Side-chain requirements of a nanobody interface with a bacterial DUF4160 protein

An exposed leucine lay at the centre of a largely helical site on the target, a bacterial DUF4160 domain-containing protein. Together with a methionine and an isoleucine it formed a hydrophobic patch bordered by arginines, which the starting nanobody met with nonpolar side chains in the middle and acidic ones at the rim.

Target sequence: MPTVLRERGFRLFFYSDEGSPLEPCHVHVTNGDGEAKFWLGDEVSVAYNHGLNRRDLSMAMLIVRAHRSVLERAWHGYFG

Starting nanobody sequence: EVQLVESGGGQVETGGSLRLSCQASGSVDGIEFMAWFRQRPGKEREFVATIFTDNGDTTYGSSVKGRFTISRDNAKSTVYLQMNSLKPEDTAVYYCYAITDDDDSWGQGTQVTVSS

Predicted complex (target, then binder):
């Protein structure tokens, strides 16, 4: 599972098997206690949240927004 | 706890500019980022802009990128939203938002109205 970056106790990564069939551009974020998946469409949106509380989900989403360009380039480089 | 107070809202014509302010008080040393959200009539709150307090990184929602600028006064725990080239669809209540190590806080909001 390639890690794209780590920030503020979160790890942003991909699962290697999500490129076949190719999914929309996305990223997974974990803090070790829970995990969320975000779609990188026109706006960042939550695909799911498994165990992040309100504060941690909000932080994860803002980190994803802050690094969107890096995450999109990494996704396309890995899957594309 | 952190308290957030927005100011600078008002009425302006299409193409005009406004600058919003949000001052944080209380336990401000723990703030990791500050952000602006807005709620347009009949819509859910949507992201506008954020700034991280440690490195100054900024990010914008797609509908405001290039027109709005978030900035921070390092000494005062205050963030600003400079809104240029305003459109009627920018009419909303604008909310300041802050996250600390273990909590988050919202301001009460400030109304921005952009007339045709």
């Amino acid at each position: 599972m390639p890690t794209v970056l780590r920030e503020r106790g979160f790890r942003l990564f991909f699962y290697s098997d999500e490129g076949s069939p190719l999914e929309p551009c996305h990223v997974h974020v974990t803090n070790g206690d829970g995990e969320a998946k975000f779609w990188l469409g026109d706006e960042v949106s939550v695909a799911y949240n498994h165990g992040l509380n309100r504060r941690d989900l909000s932080m994860a989403m803002l980190i994803v927004r802050a690094h969107r360009s890096v995450l999109e380039r990494a996704w396309h480089g890995y899957f594309g | 706890e952190v308290q957030l107070v927005e100011s600078g809202g008002g009425q302006v014509e299409t193409g005009g500019s406004l600058r919003l302010s949000c001052q944080a008080s209380g336990s401000v040393d723990g703030i990791e980022f500050m952000a602006w959200f807005r709620q347009r009539p009949g819509k859910e709150r949507e992201f506008v802009a954020t700034i991280f307090t440690d490195n100054g990184d900024t990010t914008y929602g797609s509908s405001v990128k290039g027109r709005f600028t978030i900035s921070r006064d390092n000494a005062k725990s205050t963030v600003y939203l400079q809104m240029n080239s305003l459109k009627p669809e920018d009419t909303a209540v604008y909310y300041c938002y802050a996250i600390t190590d273990d909590d988050d806080s919202w301001g009460q909001g400030t109304q921005v109205t952009v007339s045709s």

All structures and effects on binding described here were computed predictions, not measurements. Residues are numbered sequentially along each chain, not by an antibody scheme. Each variant was made from the template, the best design at that point, which changed only when a mutation improved on it.

1. D104N, in CDR3, was expected to be a weaker binder than the starting template. Asp104 had formed a salt bridge with target Arg54, and the variant could not be placed reliably on the target. Asparagine has nearly the same shape as aspartate but no charge, which suggested that the charge mattered here.

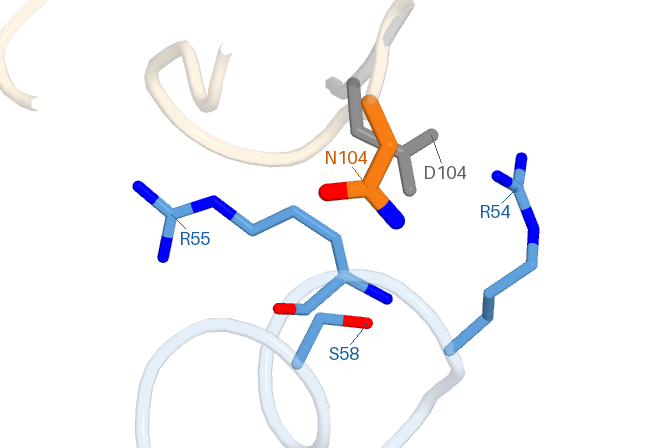
D104N overlaid on the template pose, with the old side chain in gray, the new one in orange, and target Arg54, Arg55 and Ser58 in blue. In every panel, a dashed line is a polar contact in that particular model; the text counts only contacts that most of the models share.

2. I99L gave a variant predicted to bind more weakly. Ile99 of CDR3 had rested against target Arg55, Ser58 and Met59, whereas leucine yielded no dependable binding geometry. The two isomers are similarly hydrophobic, so the fit to the helix probably depended on where the side chain branched.

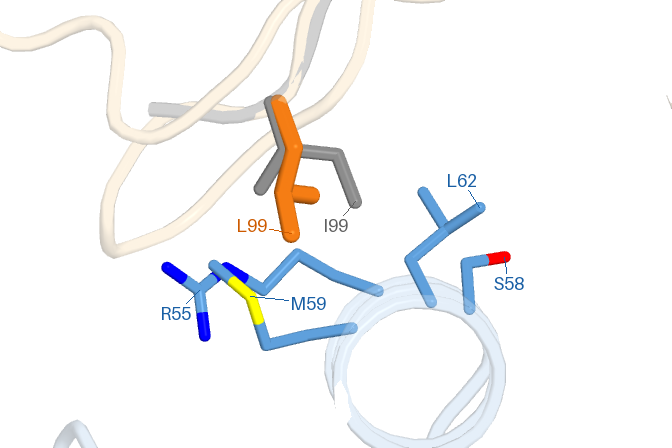
I99L overlaid on the template pose beside target Arg55, Ser58, Met59 and Leu62.

3. With F33W in CDR1, a weaker binder was expected. Phe33 had covered target Met59 and Leu62 in the hydrophobic patch. The larger indole may have lacked room there, although the variant's placement was too uncertain to show this.

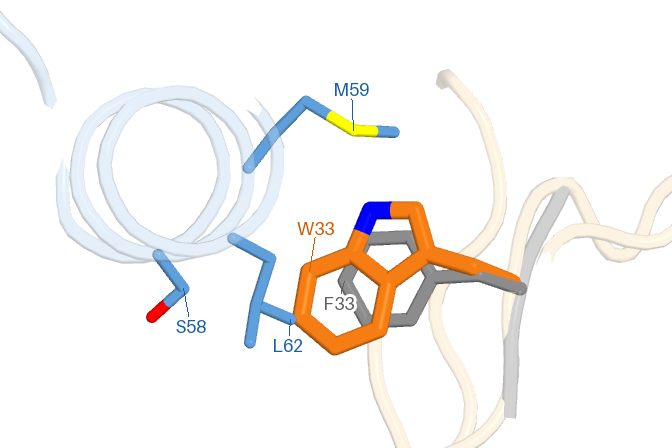
F33W on the template pose, with target Ser58, Met59 and Leu62.

4. T100E, in CDR3, lowered the expected binding strength. Thr100 had hydrogen-bonded to target Arg55 through its backbone, a bond that glutamate could in principle also make. No trustworthy complex emerged, and the contacts did not explain the loss.

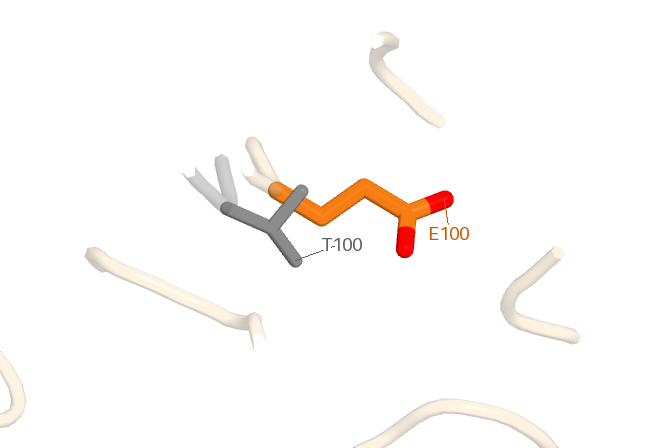
T100E, with no target residue close enough to be drawn.

5. F33Y was predicted to make a weaker binder. It added only a hydroxyl to the ring lying on target Met59 and Leu62, yet left the binding mode unresolved. Taken with the tryptophan result, this suggested that the patch tolerated little extra bulk or polarity at this position.

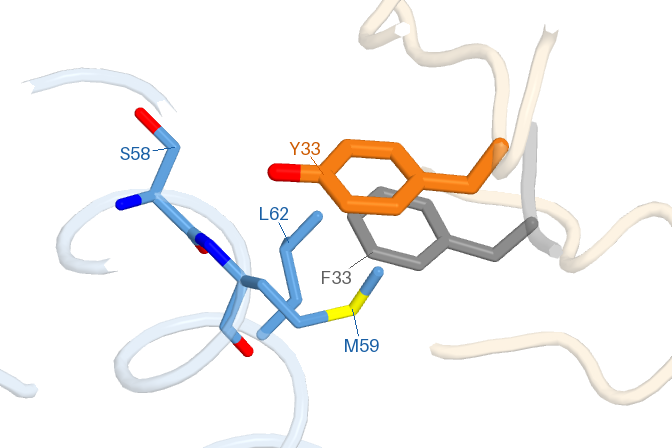
F33Y beside target Ser58, Met59 and Leu62.

6. D102M left expected binding about the same, and the template was kept. Both aspartate and methionine at this CDR3 position only grazed target Arg55, so the charge appeared to contribute little.

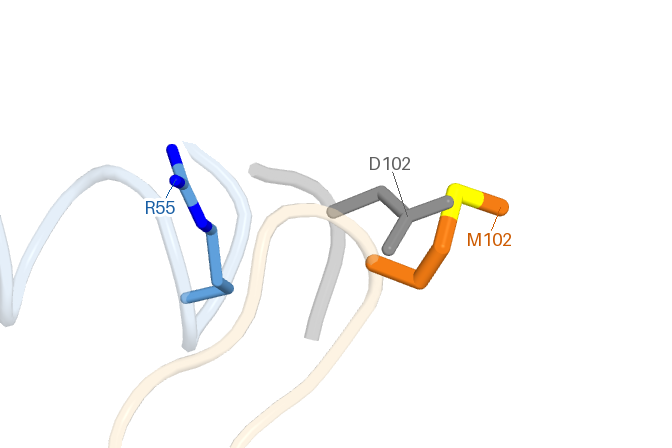
D102M near target Arg55.

7. The D101E variant was expected to bind about as well as the template and was not adopted. The backbone hydrogen bond from Asp101 of CDR3 to target Arg55 gave way to a marginal contact, and binder Glu32 lost its salt bridge with target Arg8. Neither interaction therefore seemed indispensable.

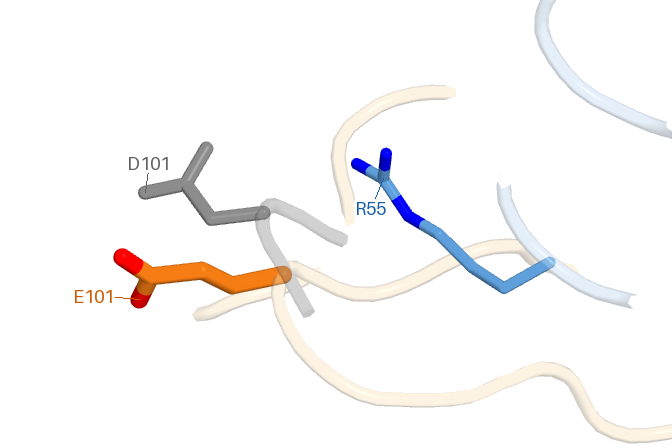
D101E shown with target Arg55.

8. Y97F was expected to yield a weaker binder. Tyr97 of CDR3 had lain against target Ser58 and Leu62 and hydrogen-bonded to the serine. Phenylalanine retains the ring without the hydroxyl, making loss of that bond a plausible cause, though the variant had no reliable pose to inspect.

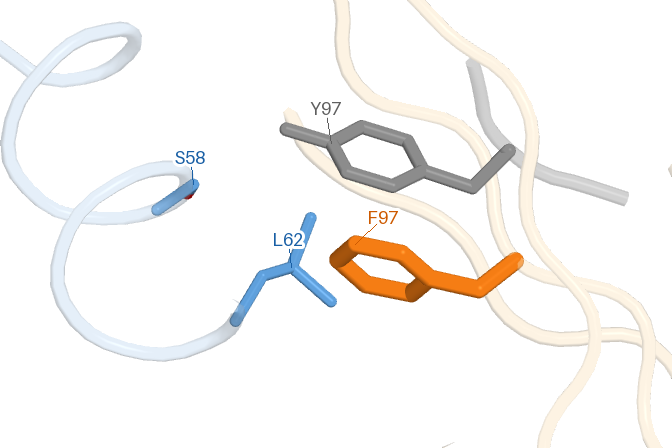
Y97F beside target Ser58 and Leu62.

9. D102P made no appreciable difference to predicted binding and was set aside. Proline, like aspartate, merely brushed target Arg55, while binder Glu32 lost its salt bridge to target Arg8 and binder Asp101 its backbone bond to Arg55. Tolerance of both methionine and proline suggested a permissive position.

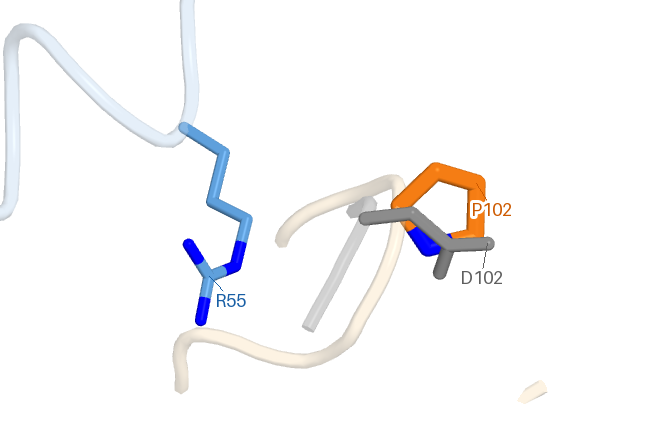
D102P near target Arg55, with the template laid onto the variant's pose.

10. For I99P, the expectation was a weaker binder. The packing of Ile99 on target Arg55, Ser58 and Met59 was replaced by no well-defined interface. Proline is shorter and constrains the backbone, so, like leucine, it probably could not reproduce the fit of isoleucine.

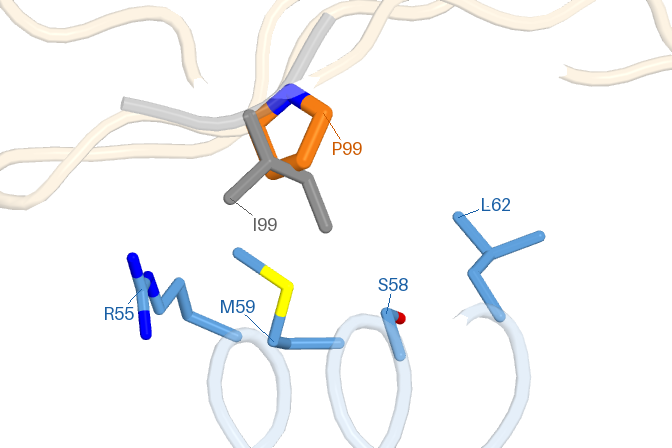
I99P overlaid on the template pose, with target Arg55, Ser58, Met59 and Leu62.

11. T59G, in CDR2, was expected to be a stronger binder and became the template. Thr59 had contacted target Arg65 and Ala66 and hydrogen-bonded to the Arg65 backbone; glycine scarcely reached either. Elsewhere, binder Phe52 gained packing against target Glu7, and binder Ser62 gained a hydrogen bond to the backbone of target Asp42. Removing the side chain may have let the neighbouring surfaces settle together more favourably.

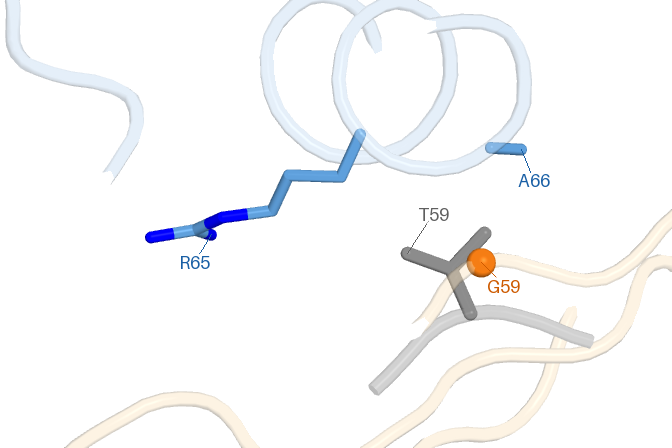
T59G opposite target Arg65 and Ala66.

12. I99Y was expected to be a far weaker binder than the new template. Where isoleucine had fitted against target Arg55, Ser58 and Met59, tyrosine gave no credible docked arrangement. Its ring was probably too large, and the three substitutions together pointed to a need for the particular shape of isoleucine.

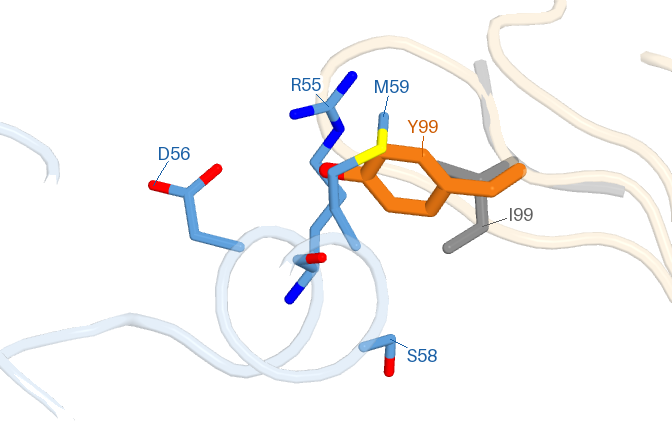
I99Y on the template pose beside target Arg55, Asp56, Ser58 and Met59.

13. E32Q, in CDR1, produced a predicted stronger binder and was carried forward with T59G. The salt bridge from Glu32 to target Arg8 became a hydrogen bond from Gln32. A neutral amide costs less to remove from water than a carboxylate, which may have suited a position beside the hydrophobic patch.

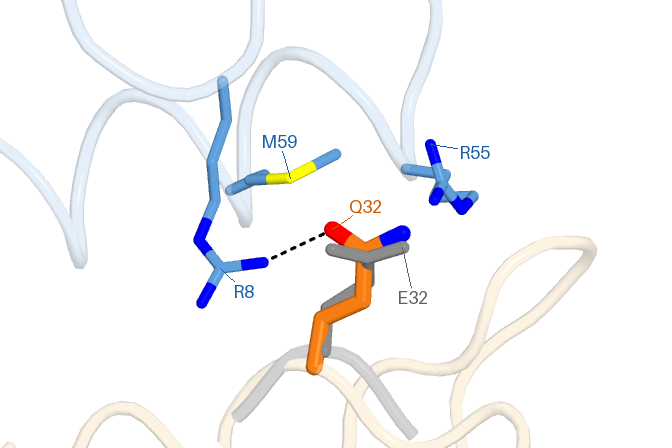
E32Q among target Arg8, Arg55 and Met59.

14. With F52M in CDR2, a stronger binder was expected, and the mutation joined the template. Phe52 had touched target Glu7, Ile63 and Ala66; methionine kept Glu7 and Ala66. Binder Gln32 gained packing against target Arg8 and Met59, while binder Ile99 lost a contact it had acquired with target Leu62. The slimmer, flexible side chain perhaps allowed CDR1 to sit closer.

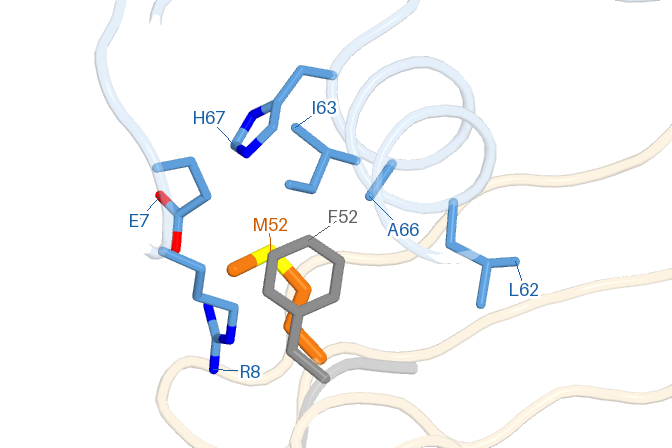
F52M with target Glu7, Arg8, Leu62, Ile63, Ala66 and His67.

15. D103P, in CDR3, was predicted to give a far weaker binder and was discarded. Asp103 had only skimmed target Arg55, and proline made no lasting contact. However, binder Gln32 lost its hydrogen bond to target Arg8, and binder Ile99 its packing on Arg55. New contacts from binder Thr50, Met52 and Ile99 to target Ala66, His67 and Leu62, respectively, did not compensate. Proline may have reshaped the loop and shifted the whole interface.

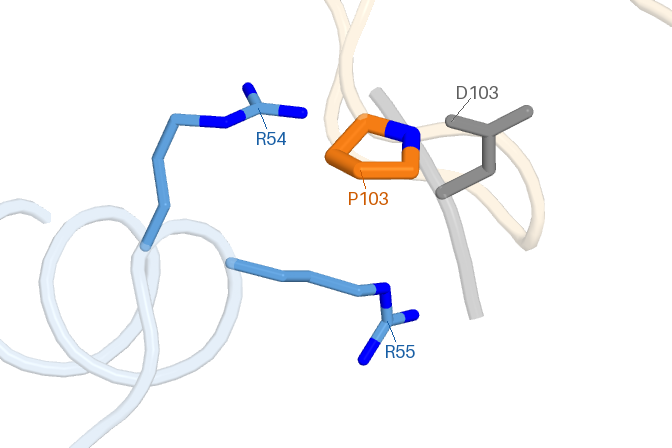
D103P near target Arg54 and Arg55.

16. D54G, in CDR2, was expected to make a stronger binder and was retained. Asp54 had formed a salt bridge with target Arg8, whereas glycine had no persistent partner. Instead, binder Thr53 hydrogen-bonded to Arg8 through both backbone and side chain, and binder Met52 exchanged its contact with target Ala66 for one with Arg8. The backbone freedom of glycine probably helped the loop close around the arginine.

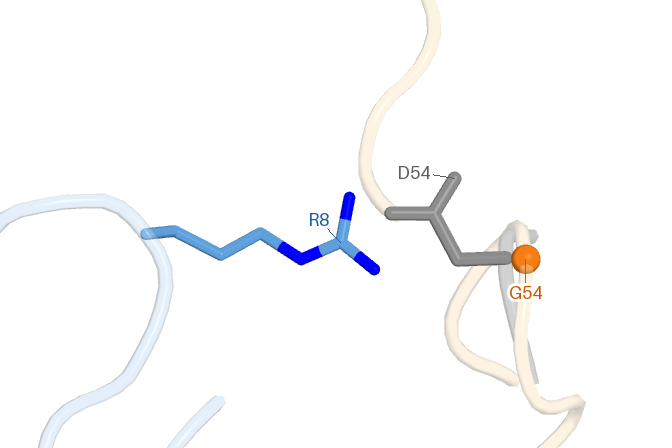
D54G beside target Arg8.

The best design combined E32Q/F52M/D54G/T59G. It had a confidently modelled interface and was expected to be a far stronger binder than the starting nanobody.

Final sequence: EVQLVESGGGQVETGGSLRLSCQASGSVDGIQFMAWFRQRPGKEREFVATIMTGNGDTGYGSSVKGRFTISRDNAKSTVYLQMNSLKPEDTAVYYCYAITDDDDSWGQGTQVTVSS

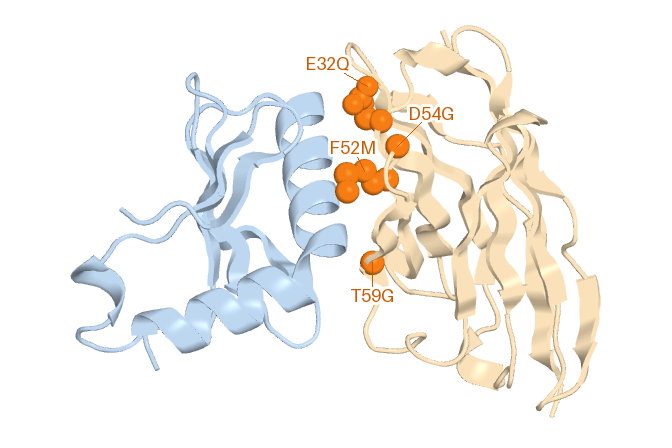
The final complex, with the target in pale blue, the binder in pale orange and the side chains that differ from the start as orange spheres.

Overall, the predictions favoured a closely fitted nonpolar centre, with binder Phe33 on target Met59, Leu62 and Ile63, binder Ile99 on target Arg55, Ser58 and Met59, and binder Tyr97 on target Leu62. Tyrosine was preferred to phenylalanine there, although its hydrogen bond to Ser58 was absent from the final model. At the rim, they favoured an acid at binder position 104 opposite target Arg54, while the backbone of binder Thr100 and Asp101 held target Arg55. Binder Phe47, Thr50 and Ser62 contacted target Arg65, Leu62 and Glu43, respectively, but were never varied.

Around target Arg8, the predictions preferred neutral hydrogen bonds from binder Gln32 and Thr53 to salt bridges, and in CDR2 they favoured a flexible methionine at 52 and glycines at 54 and 59. Binder positions 101 and 102 tolerated the substitutions tried. The changes to avoid, on this computed evidence, were larger rings at 33, reshaping Ile99, removing the hydroxyl at 97 or the charge at 104, glutamate at 100 and proline at 103.